Designing a minibinder against an Actinomycetes N-acetyltransferase

The target is an N-acetyltransferase from Actinomycetes, with this sequence: MTAVPLIGIRPARDDELAVVAALRWRWVAEKDGLPHRNRDEFVREFADWARAHAETHRCLVAVRDERVLGMAFLALTPRVPTPHDFSRICGDVQCVYVVPEARDSGVGGLLIEATLRLAAELGLERVTVHSSDRAIPAYLRHGFSVSKNLLQSELRIAVDVPANRTYS

The starting binder is: MTEEEIRARARRLLPVVLREIRRILGSPFRVKEVQLRESPDGSPWYLIVWIRHEGDPIVKMRRLNQ

Folding the sequences together gives this model.
């Protein structure tokens, strides 16, 4: 019997973090064109970063035929305690990406859902995401909703002010 | 393909999918949930199996129709 390939979603292994880094590079290249830095150096630095932050930035991979097709990160943020709970943690979904050749195959939605189930397993109080316009319908289908009470402010870099010499 | 036909196909394929998962993982796992899911555009349909294996939550997905 010829096996029909299964797509699986699971925690990334340590030895897969370089492949995950390559997916991050590919995504940026698709969106913004080739970055102006060395790719191999980025891949090493990203994999080192992901390894060092494995406890606070949980990585899931989507796999088919031993090939990583996609990834998602769940970032964890401790919250200020209440009298009722010193273990409050919230999550933020970051970097949900599926390779173009596997898009429209249900993998993206399953990554979102798997990430929310991981969040529930970890006891997270809330999960947020800052989504592209294109991805919003997928997040809404898979357990996210718009909240009027969750606000953001875009911060601009201030122009440096020359040092005042009157005190010298 | 009708919803009834999709369900029948899912029932036939579930044992096959579970045997394949067992073969891939090499050790026992627990099934937490089985879902039959329609794509937003109506096709294809997917068989989705949520499992726990050695403490890890894992999901497997199999396409049911073209």
């Amino acid at each position: 019997m010829t096996a029909v390939p299964l797509i699986g979603i699971r925690p990334a292994r340590d030895d897969e973090l370089a492949v995950v880094a390559a997916l991050r590079w590919r995504w940026v290249a698709e969106k913004d064109g080739l970055p102006h830095r060395n790719r191999d150096e980025f891949v090493r630095e990203f994999a080192d970063w992901a390894r060092a932050h494995a406890e606070t930035h949980r990585c899931l991979v989507a796999v088919r035929d031993e090939r990583v097709l996609g990834m998602a990160f769940l970032a964890l943020t401790p919250r200020v305690p209440t009298p009722h709970d010193f273990s409050r943690i919230c999550g933020d979904v970051q970097c949900v990406y599926v390779v173009p050749e596997a898009r429209d195959s249900g993998v993206g939605g399953l990554l979102i859902e798997a990430t929310l189930r991981l969040a529930a397993e970890l006891g997270l109080e809330r999960v947020t995401v800052h989504s592209s316009d294109r991805a919003i319908p997928a997040y809404l289908r898979h357990g996210f909703s718009v909240s009027k009470n969750l606000l953001q402010s875009e911060l601009r870099i201030a122009v440096d002010v020359p040092a005042n010499r009157t005190y010298s | 393909m009708t919803e009834e036909e999709i369900r029948a196909r899912a029932r036939r394929l579930l044992p096959v999918v579970l045997r394949e998962i067992r073969r891939i993982l090499g050790s026992p796992f627990r099934v937490k949930e089985v879902q039959l899911r329609e794509s937003p555009d109506g096709s294809p349909w997917y068989l989705i199996v949520w499992i726990r294996h050695e403490g890890d939550p894992i999901v497997k997905m199999r396409r049911l129709n073209q």

All structures and outcomes here are computed predictions, and none has been tested experimentally.

With I to Q at position 58 and K to Y at position 60, predicted binding rises sharply. Both sit on the binder's third strand, which pairs with a target strand. Q58 keeps the contact with target R10, while Y60 covers target L6 as well as G8. Glycine has no side chain, so a ring may lie well over it, though neither mutation is tested alone. This mutant becomes the reference, the best design so far, on which further mutations are made.

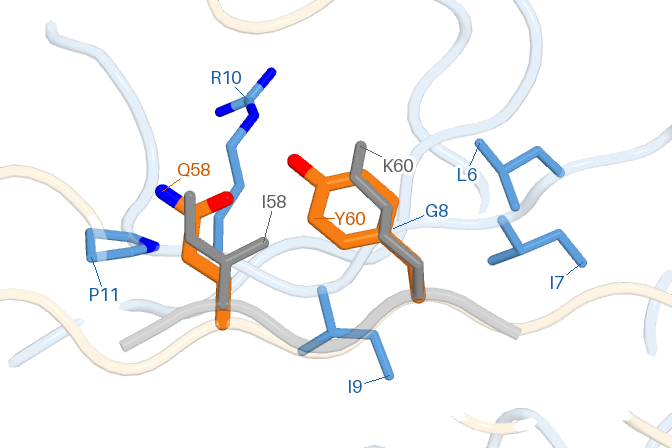
Positions 58 (I to Q) and 60 (K to Y) near target L6, G8 and R10, with old side chains gray, new ones orange and target residues blue. Throughout, dashed lines are the polar contacts of just the one model drawn; the description keeps to bonds found in a majority of the models.

E to G at position 20 with Y to T at position 60 likely makes a far poorer binder than the reference. G20, in the binder's first helix, all but loses target L6, and T60 only grazes target I7 and G8. Both side chains seem too small to cover this patch.

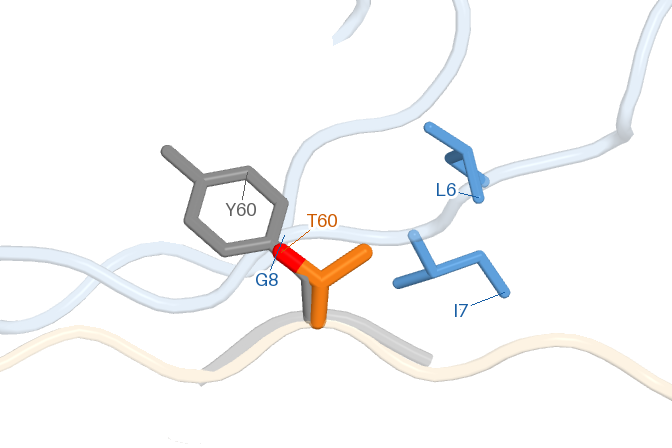
Y to T at position 60, with target L6, I7 and G8.

According to the prediction, the mutant with E to R at position 33 and R to Y at position 52 binds much worse. The binder's E33 and R52 form salt bridges with R117 and E121 on a target helix. R33 makes no lasting contact, and Y52 hydrogen-bonds to E121 without offering an opposite charge. Losing both charge pairs is the probable cost.

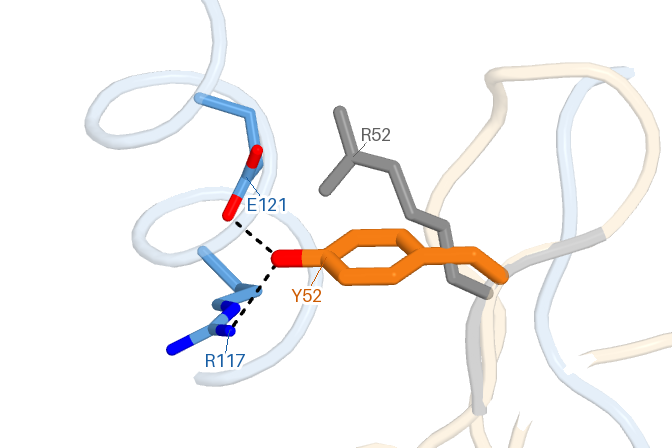
R to Y at position 52, with target R117 and E121.

I to V at position 24 with I to F at position 48 is likely a major setback. In the reference, helix residue I24 hardly reaches target L6, while I48, on the second strand, rests against target L110. The mutant has no reliably modelled placement, so contacts cannot explain the result.

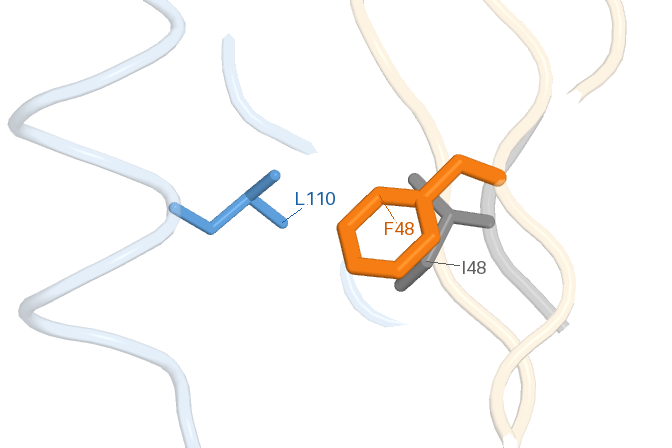
I to F at position 48, with target L110.

At first look, I to F at position 24 with Y to L at position 60 seems to hurt predicted binding. F24 gains contact with target V4 and L6, but L60 only brushes target I7 and G8. Losing the ring at 60 may outweigh the gain on the helix.

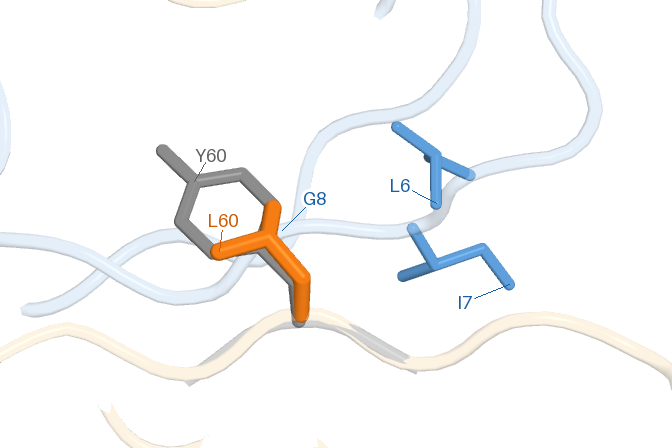
Y to L at position 60, with target L6, I7 and G8.

If the binder takes I to V at position 48, V to Y at 59, Y to F at 60 and M to W at 61, predicted binding falls steeply. In the reference, V59 and M61 make backbone hydrogen bonds to target I9 and I7 and join I48 around target L110. Bulky rings might crowd this cluster, but the modelled complex is too uncertain to tell.

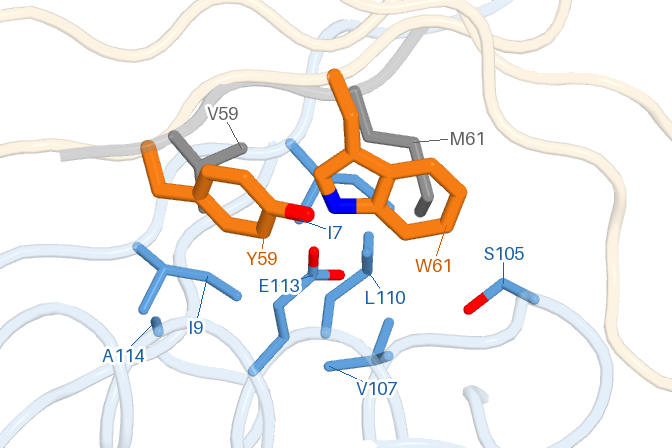
Positions 59 (V to Y) and 61 (M to W), with target I7, I9 and L110.

R to K at position 37 with P to L at position 57 likely gives a better binder. K37 preserves the salt bridge to target E113. Where P57 touches target L118 and E121, L57 touches R117 and E121, perhaps fitting against the nonpolar stems of these charged side chains. The binder's M61 also regains contact with target V107. Both mutations enter the reference.

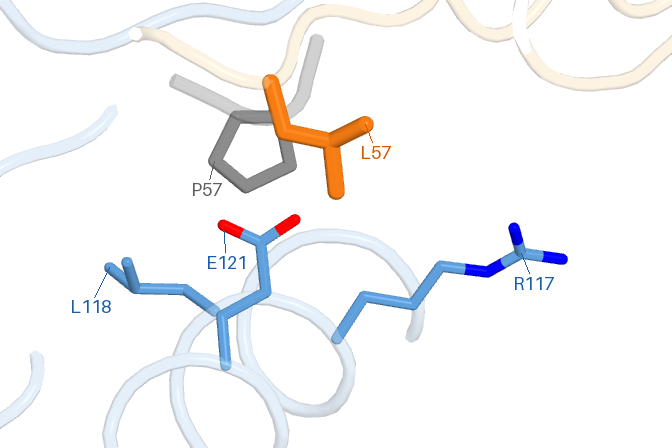
P to L at position 57, with target R117, L118 and E121.

The mutant with W to Y at position 50, D to Y at 56, Q to W at 58 and M to H at 61 is predicted to bind far worse. It replaces W50, which spans target E113, A114 and R117, and M61, which reaches target I7, G106, V107 and L110. The contacts of D56 with target P11 and Q58 with target R10 are also at stake. No dependable arrangement emerges, leaving the cause open.

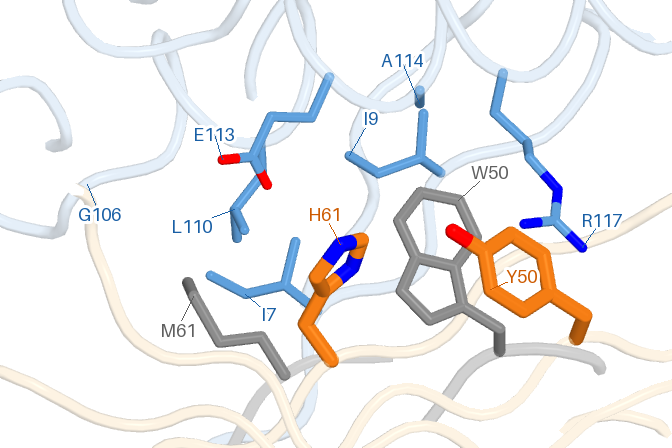
Positions 50 (W to Y) and 61 (M to H), with target I7, L110, A114 and R117.

V to Y at position 59 with M to Y at position 61 is likely a large step back. Both backbone hydrogen bonds survive, but Y59 shifts from target I9 and L110 to A114 and R117. The binder's I48 loses target L110, and W50 loses target E113 and A114. The rings appear to displace their neighbours, so intact strand pairing may not be enough.

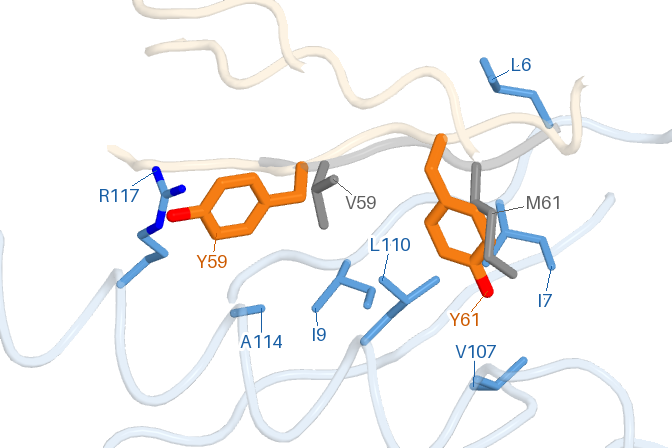
Positions 59 (V to Y) and 61 (M to Y), with target I9, L110, A114 and R117.

E to A at position 33 with M to L at position 61 looks very damaging to predicted binding. A33 cannot form the salt bridge to target R117. L61 keeps its backbone hydrogen bond but no longer packs against target I7 or V107, perhaps because branched leucine lacks methionine's flexible reach. Either loss could matter.

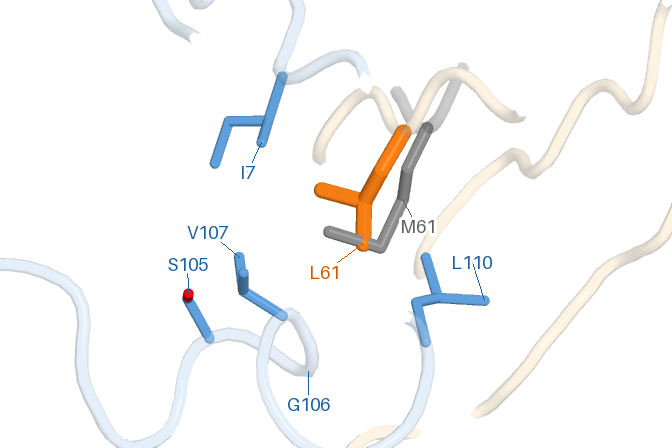
M to L at position 61, with target I7, G106, V107 and L110.

With P to A at position 40 and L to F at position 57, binding is expected to go down. The binder's loop loses a faint contact with target R141, and F57 keeps target R117 but loses E121. The ring may fit less well than leucine, or the loop may miss proline's rigidity.

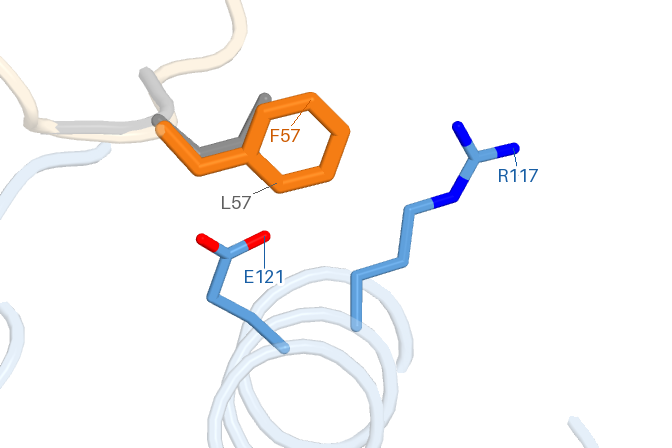
L to F at position 57, with target R117 and E121.

Combining R to E at position 11, E to Q at 54, R to L at 62 and Q to S at 66 likely yields a better binder. L62 covers target V4, P5 and L6, where R62 reaches only L6, and the binder's E20 gains target V4. The other mutated positions make no lasting target contact, so leucine on this nonpolar stretch is the plausible, though unisolated, cause. All four mutations join the reference.

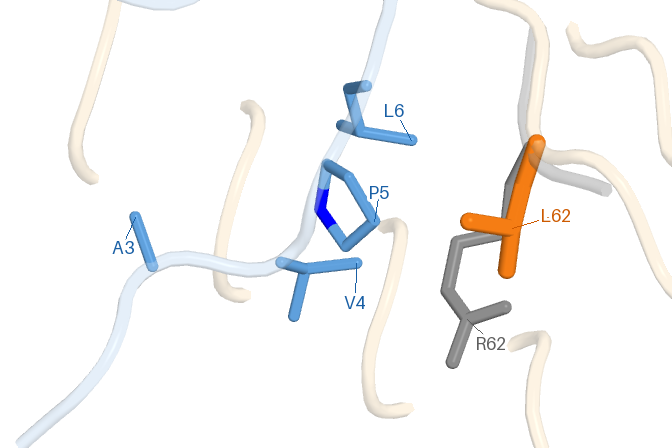
R to L at position 62, with target V4, P5 and L6.

According to the prediction, the mutant with E to S at position 20 and Y to F at position 46 binds about as well as the reference. S20 gives up most contact with target V4 and L6. F46 loses the hydrogen bond to the backbone of target S105 but packs against S105 and G106. Neither lost interaction appears essential, and the reference stays.

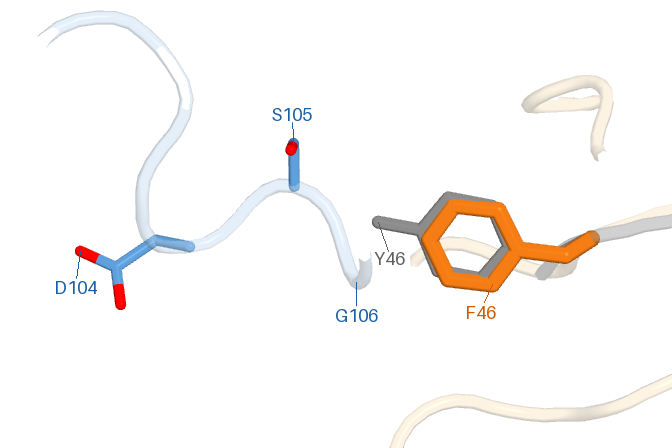
Y to F at position 46, with target S105 and G106.

Together, K to L at position 32, E to K at 33, K to L at 37 and D to L at 56 are likely a severe setback. Position 32 has no steady contact either way, and L56 scarcely meets target P11. The salt bridges to target R117 and E113 both vanish, which probably explains much of the drop.

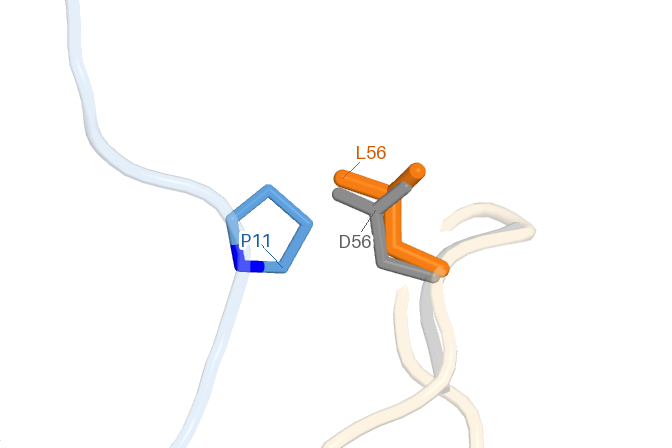
D to L at position 56, with target P11.

The combination of I to R at position 48, R to I at 52, D to Y at 56 and L to E at 57 seems to hurt predicted binding. Y56 keeps target P11, while R48 and E57 form new salt bridges with target E113 and R117. However, the bridges from binder positions 37 and 52 disappear, E57 sits near the like charge of target E121, and the binder's M61 loses target I7 and V107. The new pairs apparently fail to compensate.

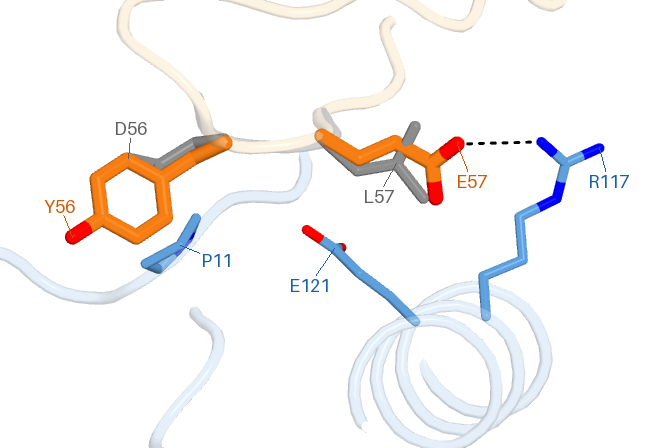
Positions 56 (D to Y) and 57 (L to E), with target P11, R117 and E121.

If V to W at position 17, I to W at 24, Q to W at 35 and L to F at 62 are applied, predicted binding drops sharply. W24 gains target L6, and W35 gains target E113 and R117. Yet the binder's positions 17 and 20 lose target L6, and F62 loses target V4 and P5. The added bulk may spoil the fit along this stretch.

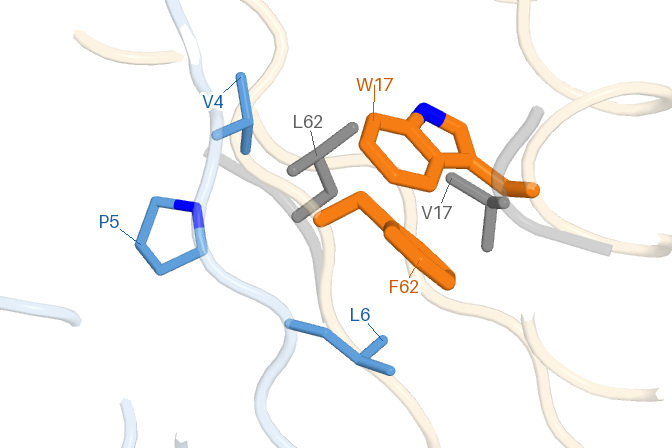
Positions 17 (V to W) and 62 (L to F), with target V4, P5 and L6.

Q to E at position 58 with Y to F at position 60 is likely on par with the reference, which stays. E58 touches target R10 without forming a salt bridge, and F60 still covers target L6 and G8. This suggests that the ring at 60 matters more than its hydroxyl.

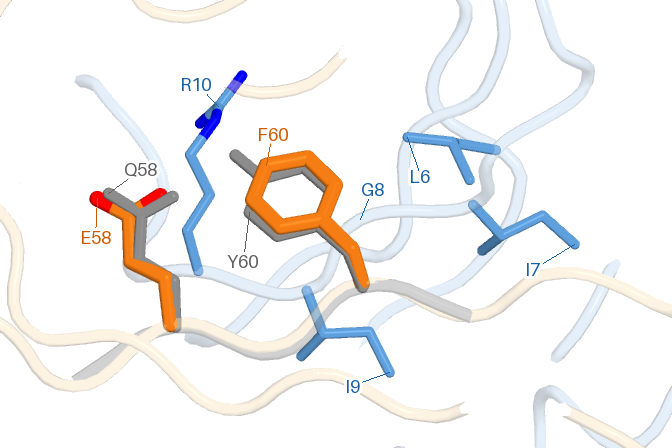
Positions 58 (Q to E) and 60 (Y to F), with target L6, G8 and R10.

The best design overall carries E11, K37, Q54, L57, Q58, Y60, L62 and S66. It is predicted to bind far better than the start, with a confidently modelled interface. Its sequence is: MTEEEIRARAERLLPVVLREIRRILGSPFRVKEVQLKESPDGSPWYLIVWIRHQGDLQVYMLRLNS

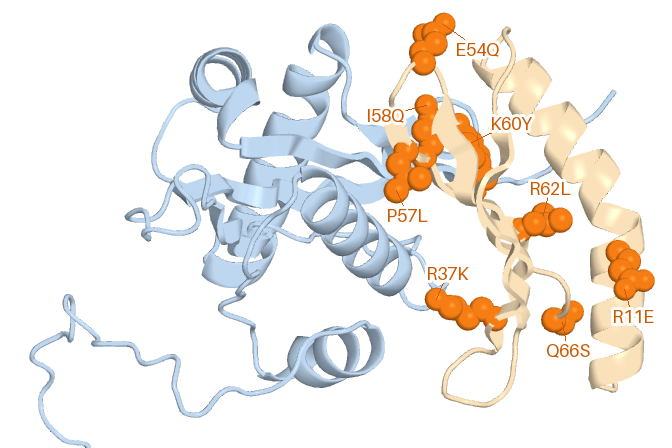
The final complex, with the target pale blue, the binder pale orange and side chains that differ from the start as orange spheres.

The predictions favor a binder whose third strand pairs with target I9 and I7 through positions 59 and 61. Compact V59 and flexible M61, together with I48, surround target L110, while W50 lies across the target helix. An aromatic ring at binder position 60 suits target L6 and G8, leucine at 62 suits target V4 to L6, and leucine at 57 suits target R117 and E121. Complementary charges complete the interface: the binder's E33, K37 and R52 meet target R117, E113 and E121, respectively.

Although these preferences are inferred from combined mutations, the predictions argue against rings at binder positions 59 and 61, losing the ring at 60, crowding the target's V4 to L6 stretch, and removing or reversing the paired charges.